The binder covered a patch of β-sheet and an adjoining loop, rich in methionine and proline, on a YtkA-like domain-containing protein from Campylobacterales.

Target sequence: MKTLAKLLFVALLGAGTLHAAAFEKVANSNATHVTLTAEKPLTTGSNTIMLVIGDEKLSDAQVSIKVFMPAMPGMAHMEEMSEAKNLGGGKYETEVNFSMPGTWQMQILITPKEGKAIRVKTSFNI

Starting minibinder, 75 residues: DYYYYRYYKYEYFDENGKPYTVYLKVDYKTKKVLKLEFSPDIDPEFAEEIKRDILSRAKYAGYDVSNVEIEYIDD

Predicted structure:
């Protein structure tokens, strides 16, 4: 896995800055794009994650996040859930807990006030 | 013999949201990891990260990971 944190340091050679985003990942589902950022590299424990959803129809939605590790030999399924606070303008903030290192699956459920809910899936290492 | 096998199916998503399926086969009786199978077109570096994660967890659970078949299904 390569994170956008590596690109963040490279991008600091340009005119603009990435505003100290130590972690950045884009997660896509069809036409829906969610940019995940954090000011610190993600670690075990609680992490503050910002979500930016560029679709104007989703600028005022209920956003919840599920992270999980599926069952493996000798290890039970592990799951953490959080709700994101709507900051307006398609920006959301949440606290996500990762109980152990490894590859986590993430599902972002975006429920607009009108229309069908959208589920965006991604994976990343902690 | 064959009823001691356990199969696990996982989905992983790359940075573009493209899904990849990973299959894990273990022998529950002998506690050996037998095979990891990756769906087509997975980036080898991504597959290596997944392999390290899965095998390290299986090893902590007491599974023998010394002779695991790694397969990339390309159809």
């Amino acid at each position: 896995m390569k994170t956008l944190a590596k690109l963040l340091f490279v991008a600091l050679l340009g005119a603009g800055t990435l505003h100290a985003a130590a972690f950045e990942k884009v997660a896509n589902s069809n036409a829906t794009h969610v940019t995940l950022t954090a000011e610190k590299p993600l670690t075990t424990g609680s992490n503050t994650i910002m979500l930016v959803i560029g679709d104007e129809k989703l600028s005022d939605a209920q956003v919840s996040i599920k992270v999980f590790m599926p069952a493996m030999p000798g290890m039970a399924h592990m799951e953490e859930m959080s709700e994101a606070k709507n900051l307006g303008g398609g920006k959301y903030e949440t606290e996500v807990n990762f109980s152990m290192p490894g590859t986590w699956q993430m599902q972002i459920l975006i429920t607009p006030k009108e229309g069908k809910a959208i589920r965006v899936k991604t994976s990343f290492n902690i | 013999d064959y009823y001691y096998y356990r199969y696990y199916k996982y989905e992983y998503f790359d940075e573009n949201g493209k899904p990849y399926t990973v299959y894990l086969k273990v022998d529950y009786k002998t506690k050996k990891v037998l095979k990891l199978e990756f769906s087509p077109d997975i980036d080898p570096e991504f597959a290596e990260e997944i392999k390290r994660d899965i095998l390290s967890r299986a090893k902590y659970a007491g599974y023998d990971v010394s002779n695991v078949e790694i397969e990339y299904i390309d159809d």

All structures were modeled, and every effect on binding was predicted rather than measured.

The binder's first strand laid Tyr12 and Phe13 against the target's sheet, while its Tyr8, Leu24, Val26 and Tyr63 gathered around target Pro73 in the loop. From the binder's helix, Arg57 reached among the target's methionines. Each design was made from, and compared with, the best one so far, called the baseline. All substitutions were in the binder.

As for Glu15Ile + Tyr63Arg, the binder ended up with far worse predicted binding. Glu15 had only grazed the target, whereas Tyr63 had rested on target Pro73. No reliable pose emerged, so the loss of a ring against proline was only a possible cause.

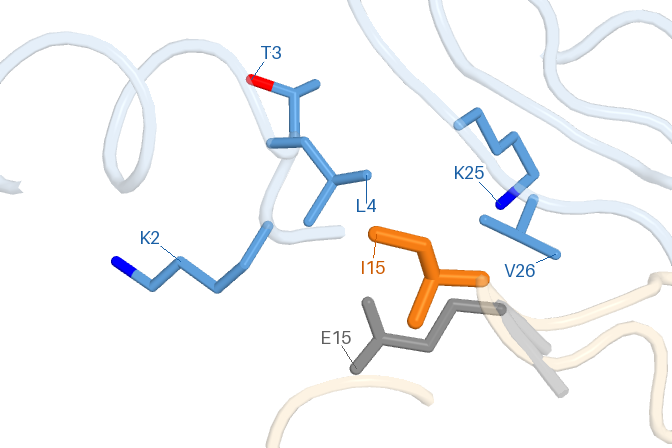
Glu15Ile, overlaid on the baseline pose near target Lys25 and Val26, with the old side chain gray, the new one orange and target residues blue. Here and below, any dashes link polar atoms that lie close in one sampled model; the text goes by what most predictions agree on, which may be fewer bonds.

What Phe13Trp + Leu24Gly did was reduce predicted binding. Phe13 had lain against target Lys121 and Thr122, and Leu24 against target Pro73. The variant could not be placed with confidence, and either the bulkier ring or the missing leucine side chain might have been responsible.

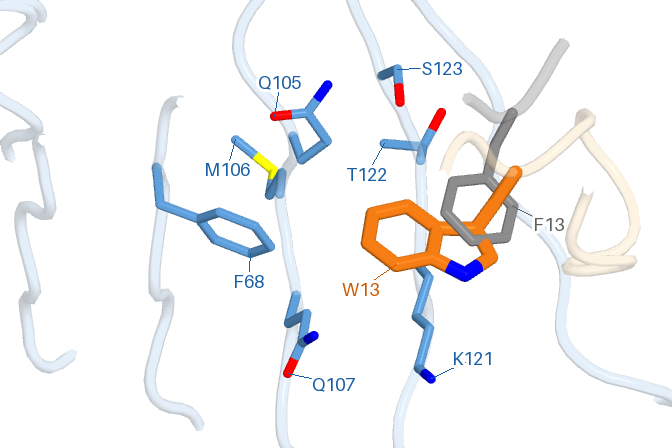
Phe13Trp beside target Gln105, Lys121, Thr122 and Ser123.

Given Glu11Thr + Tyr63Arg, the design was expected to fall far short of the baseline in binding. Glu11 had only brushed target Gln105 and Ser123, and the new pose was uncertain. A second large loss involving Tyr63Arg cast suspicion on that substitution, although neither design isolated it.

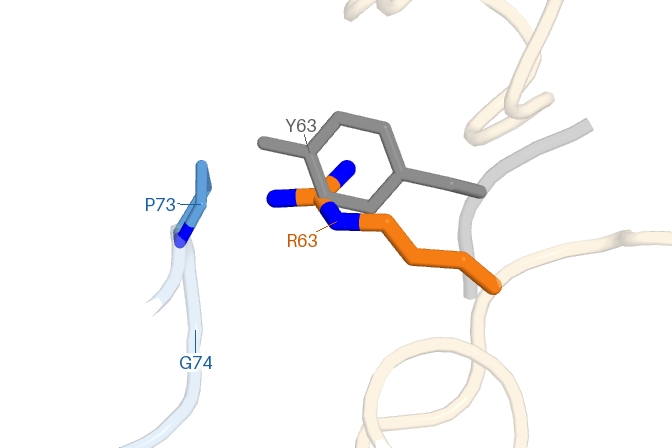
Tyr63Arg beside target Pro73 and Gly74.

As for Phe13Thr + Glu15Ile, modeled binding ended up far worse. No dependable pose remained to inspect. Threonine may have been too short to cover target Lys121 and Thr122, or isoleucine may have been ill suited to the polar surroundings of target Lys25 and Asn28.

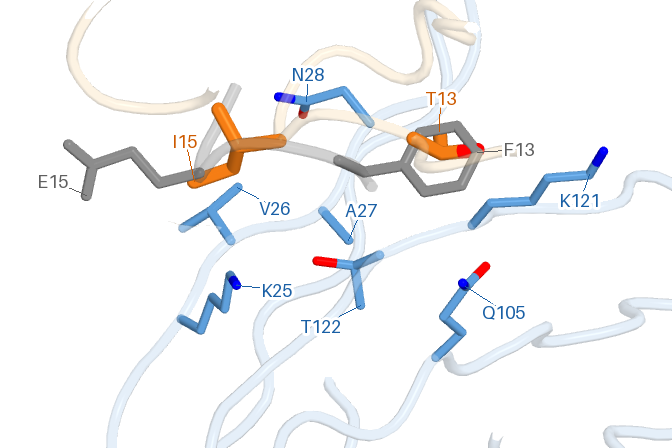
Phe13Thr + Glu15Ile near target Lys25, Asn28, Lys121 and Thr122.

What Glu11Asp + Glu15Asp did, basically, was leave predicted binding as it was. Both glutamates had made only glancing contact. The backbone of Asp11 now hydrogen-bonded to target Gln105, while Asp15 formed a salt bridge with target Lys25 and hydrogen bonds with target Asn28 and Thr122. These added contacts brought no clear benefit, and the baseline stayed.

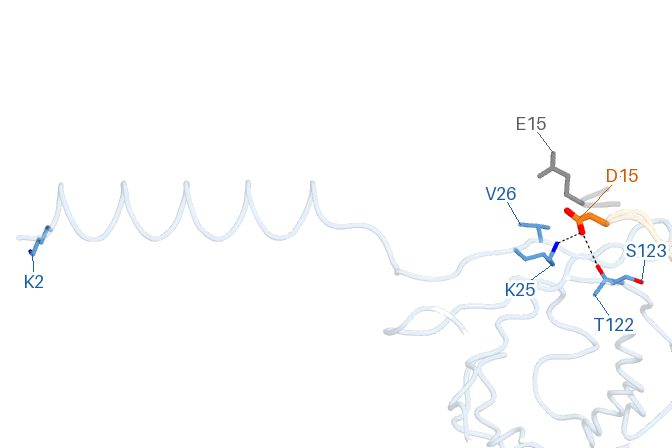
Glu15Asp near target Lys25, Val26 and Thr122.

Given Asp53Thr, the design was expected to surpass the baseline in binding. Like aspartate, threonine sat against target Gly102 and hydrogen-bonded to the backbone of target Thr103, but it also bonded to that residue's side chain and touched target Met69. A hydroxyl paired with a methyl group probably suited this partly nonpolar site better than a charge did. Elsewhere, binder Phe13 gained a backbone-to-backbone hydrogen bond with target Ser123. The substitution was carried forward.

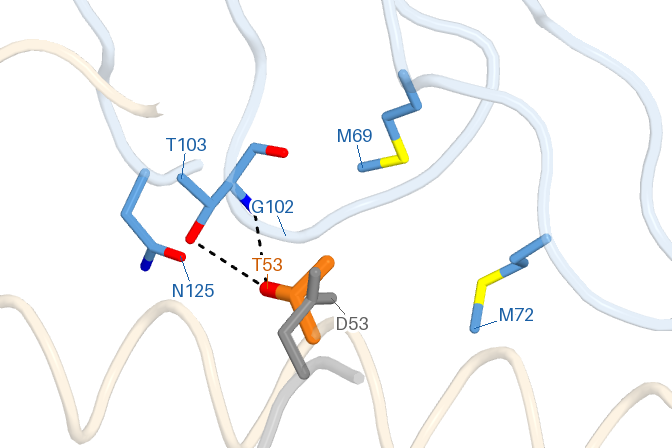
Asp53Thr among target Met69, Gly102 and Thr103.

As for Asn16Asp + Leu24Ile, the binder ended up binding worse in the model. Asp16 lost the hydrogen bond to target Asn28, and residue 24 shifted from target Pro73 to Met72. Binder Phe13 and Glu15 also lost their backbone pairing with the target, which suggested a disturbance along the strand.

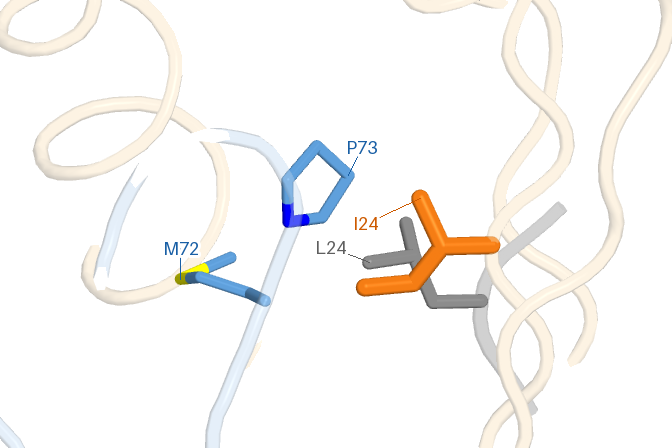
Leu24Ile beside target Met72 and Pro73.

What Leu24Ile + Ile54Thr did was sharply reduce predicted binding. Leu24 had contacted target Pro73, and Ile54 had just reached target Met72. A polar threonine may have fitted poorly beside this nonpolar loop, but with no trustworthy pose the cause remained open.

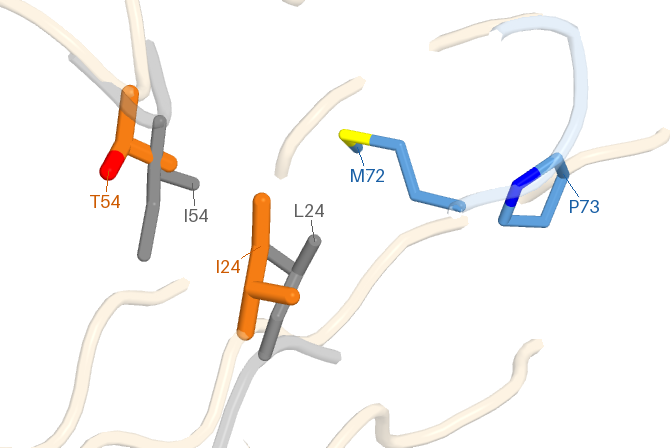
Leu24Ile + Ile54Thr beside target Met72 and Pro73.

Given Phe13Leu + Glu49Thr, the design was expected to bind far less well than the baseline. Both original residues had met the target's sheet, Phe13 at Lys121 through Ser123 and Glu49 at Thr103 and Asn125. The variant found no convincing pose, and the two effects could not be separated.

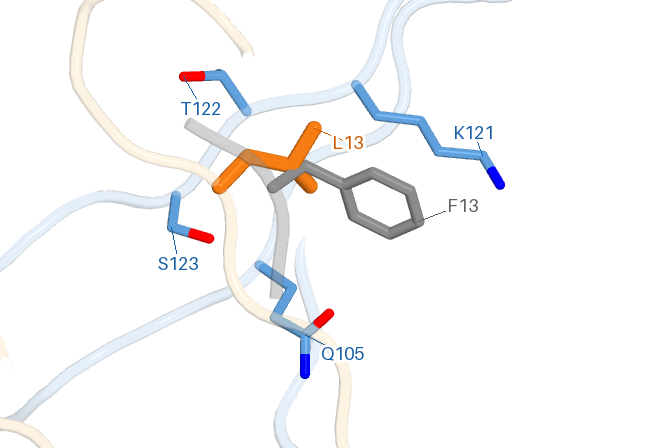
Phe13Leu near target Lys121, Thr122 and Ser123.

As for Tyr12Phe, predicted binding ended up worse. The ring still lay on target Thr103 and Gln105 but no longer reached Ser123, and binder Val26 and Arg57 each lost a contact with the target's loop. Only a hydroxyl had been removed, so that group apparently helped to seat the binder.

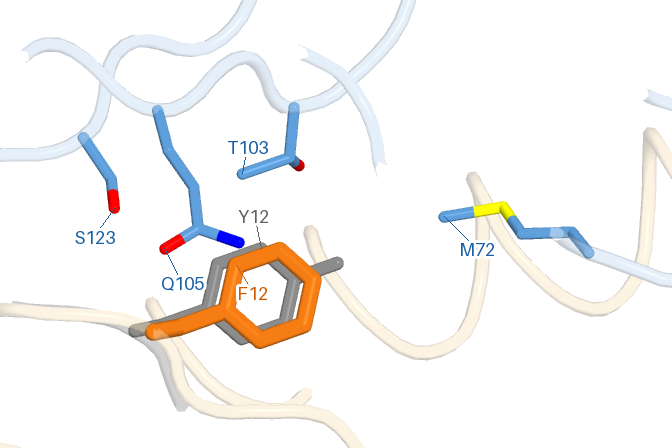
Tyr12Phe beside target Thr103, Gln105 and Ser123.

What Phe13Gln + Arg52Ala did was leave modeled binding about the same. Gln13 gave up contact with target Thr122 but stayed against Lys121 and kept its backbone bonds to target Ser123. Residue 52 made no lasting contact in either form. An aromatic ring thus seemed dispensable at position 13, though the pair was not adopted.

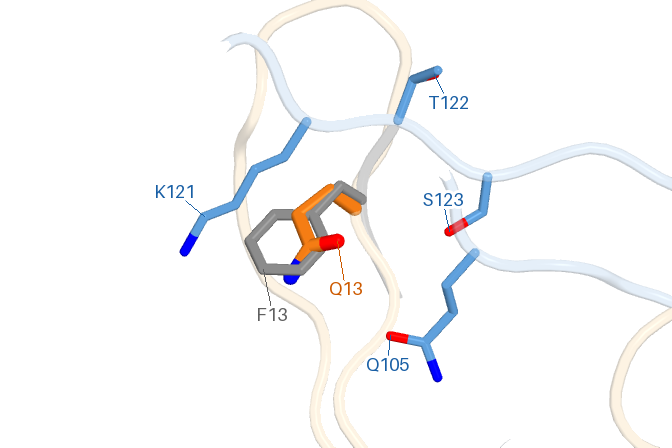
Phe13Gln near target Lys121, Thr122 and Ser123.

Given Thr53Asn + Ala61Ile, binding was expected to fall far below that of the baseline. Thr53 had fitted against target Met69, Gly102 and Thr103, and Ala61 against target Gly74. A helix lying close to glycines may have had little room for larger side chains, although no reliable pose was available to confirm this.

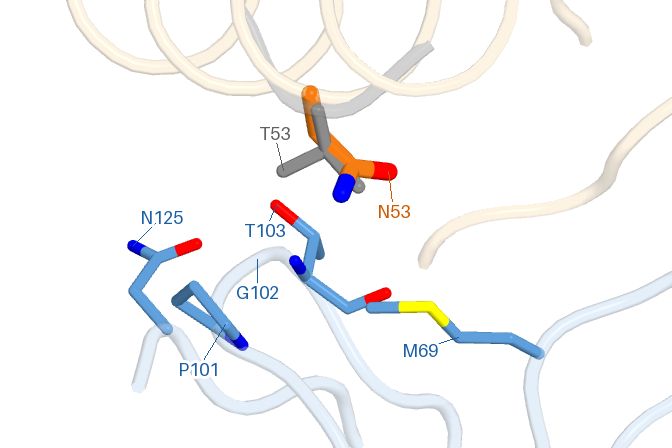
Thr53Asn among target Met69, Gly102 and Thr103.

As for Tyr28Ala + Glu49Leu, the binder ended up with weaker predicted binding. Leu49 still touched target Asn125, but its backbone no longer hydrogen-bonded to target Thr103. Binder residue 28 had no stable target contact before or after, though losing its ring could have affected the fold.

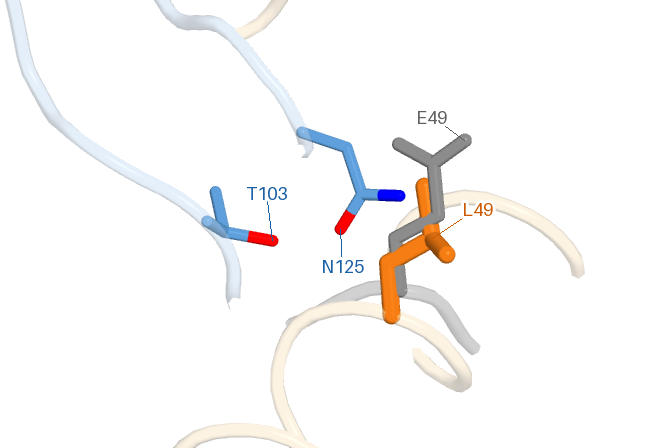
Glu49Leu beside target Thr103 and Asn125.

What Glu49Asn + Tyr72Phe did was boost predicted binding. Asn49 preserved the contacts with target Thr103 and Asn125, and binder residue 72 stayed out of the interface. Binder Ile50 gained packing against target Thr103, and Arg57 a hydrogen bond to the backbone of target Ala76, while Thr53 lost its bond to the Thr103 side chain. The helix may have settled more favorably, but neither substitution could be credited alone. Both entered the baseline.

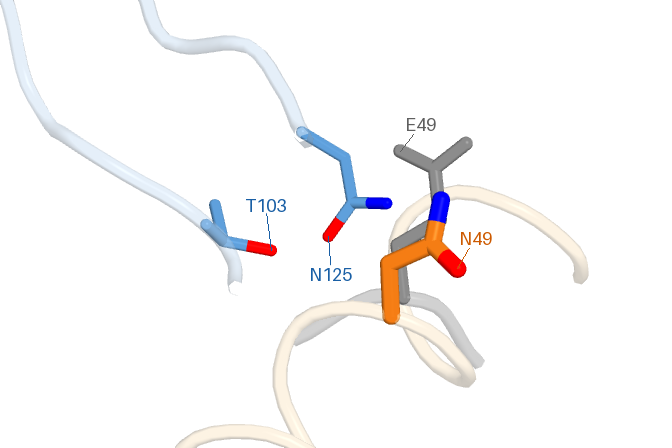
Glu49Asn beside target Thr103 and Asn125.

Given Asn49Val, the design was expected to fall far short of the baseline in binding. Valine kept contact with target Asn125 but, like leucine, lost the backbone bond to target Thr103. The new contacts of binder Ile50 and Arg57 vanished too. Nonpolar and β-branched, valine plausibly suited neither this polar edge nor the helix.

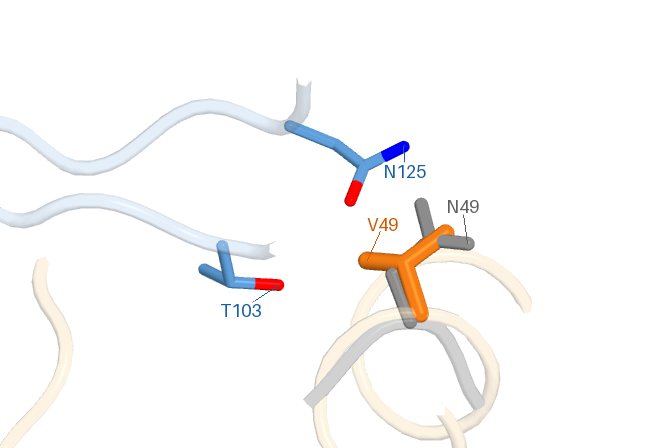
Asn49Val beside target Thr103 and Asn125.

As for Glu11Asp + Ile50Leu, computed binding ended up worse. Leu50 still lay against target Thr103, but residue 11 lost its backbone bond to target Gln105, and binder Phe13 and Glu15 lost their backbone pairing with the target. Glu11Asp had earlier been part of a neutral pair, so it could not simply be blamed.

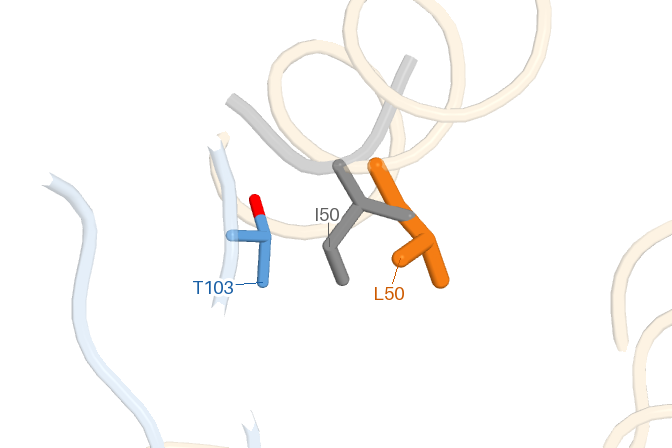
Ile50Leu beside target Thr103.

What Tyr8Ala + Arg57Lys did, basically, was reduce predicted binding. Tyr8 had covered target Met72 and Pro73, whereas alanine scarcely reached the proline. Lys57 retained arginine's contacts with target Met69, Pro70 and Met100 but lost those with Met72, Met75 and Ala76. Thinner coverage of the loop at both positions probably accounted for the decline.

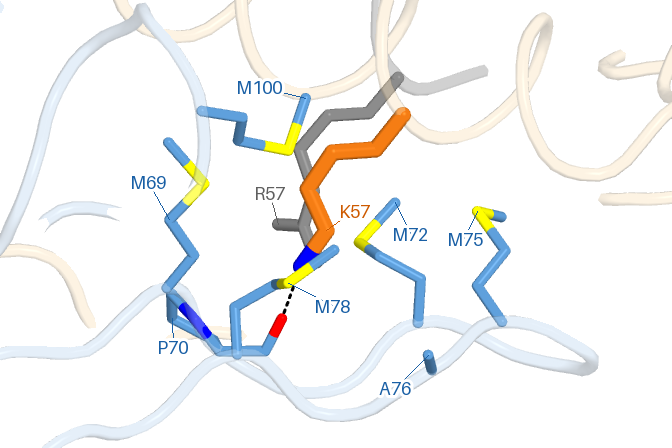
Arg57Lys among target Met69, Pro70, Met72, Met75, Ala76 and Met100.

Given Arg52Asp + Ile54Met, the design was expected to bind better than the baseline. Met54 packed against target Met72, which isoleucine had only skimmed, presumably because its longer, flexible chain spanned the gap. Residue 52 still made no persistent contact, but its charge reversal could have contributed. Both substitutions were kept.

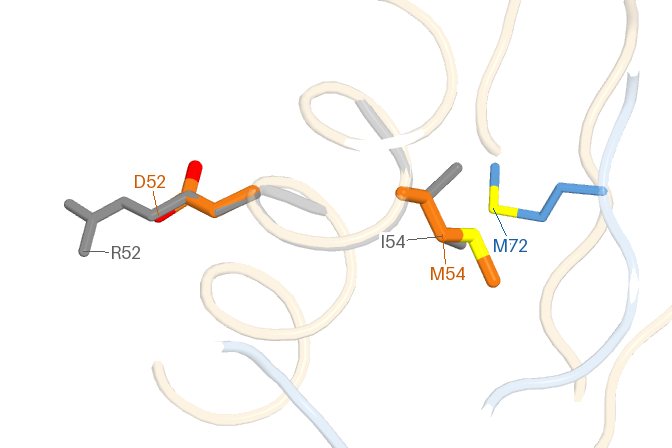
Arg52Asp + Ile54Met, shown with target Met72.

As for Val26Ile + Phe46Leu, the binder ended up with better predicted binding. Ile26 stayed on target Pro73, while Leu46 only brushed target Thr103 and Ser123, where phenylalanine had packed against the serine. Binder Glu15 also lost a hydrogen bond to target Asn28. The contacts did not explain the gain, but the pair was carried forward.

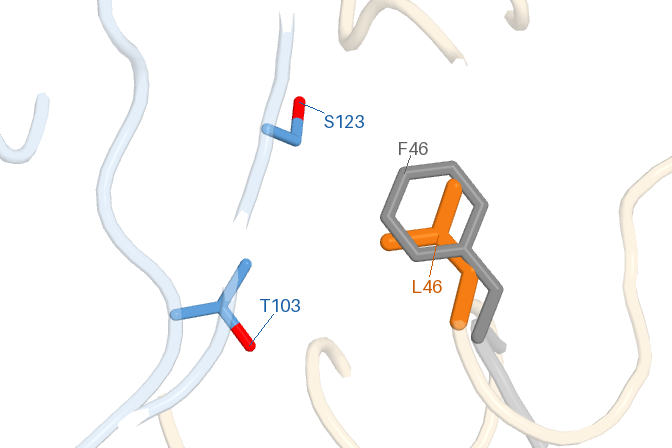
Phe46Leu beside target Thr103 and Ser123.

That design was the best overall and was predicted to bind far better than the start, with a confidently modeled interface. It carried Val26Ile + Phe46Leu + Glu49Asn + Arg52Asp + Asp53Thr + Ile54Met + Tyr72Phe.

Final sequence: DYYYYRYYKYEYFDENGKPYTVYLKIDYKTKKVLKLEFSPDIDPELAENIKDTMLSRAKYAGYDVSNVEIEFIDD

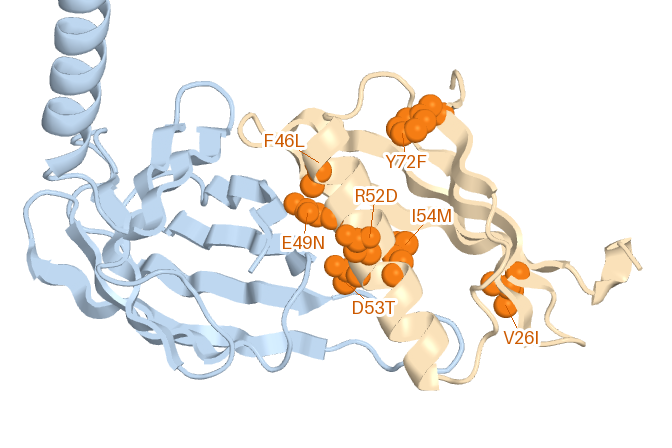
The final complex, with the target pale blue, the binder pale orange and side chains that differ from the start as orange spheres.

The predictions favored a binder that enclosed the target's loop in aromatic and aliphatic side chains: Tyr8, Leu24, Ile26 and Tyr63 around target Pro73, and Tyr10 and Met54 against target Met72. On the binder's helix, they favored arginine at 57, lying among methionines while bonding to the loop backbone, a small, neutral threonine at 53, and a polar residue without β-branching, such as asparagine, at 49. Along the target's sheet, they favored binder Tyr12 with its hydroxyl, and backbone pairing from binder positions 13 and 15 to target Ser123 and Asn28, with phenylalanine or glutamine serving at 13.

The clearest things to avoid were valine at binder position 49 and phenylalanine at 12. Paired substitutions also argued, less directly, against arginine at 63, larger side chains at 53 and 61, and replacing Tyr8, Leu24 or Arg57.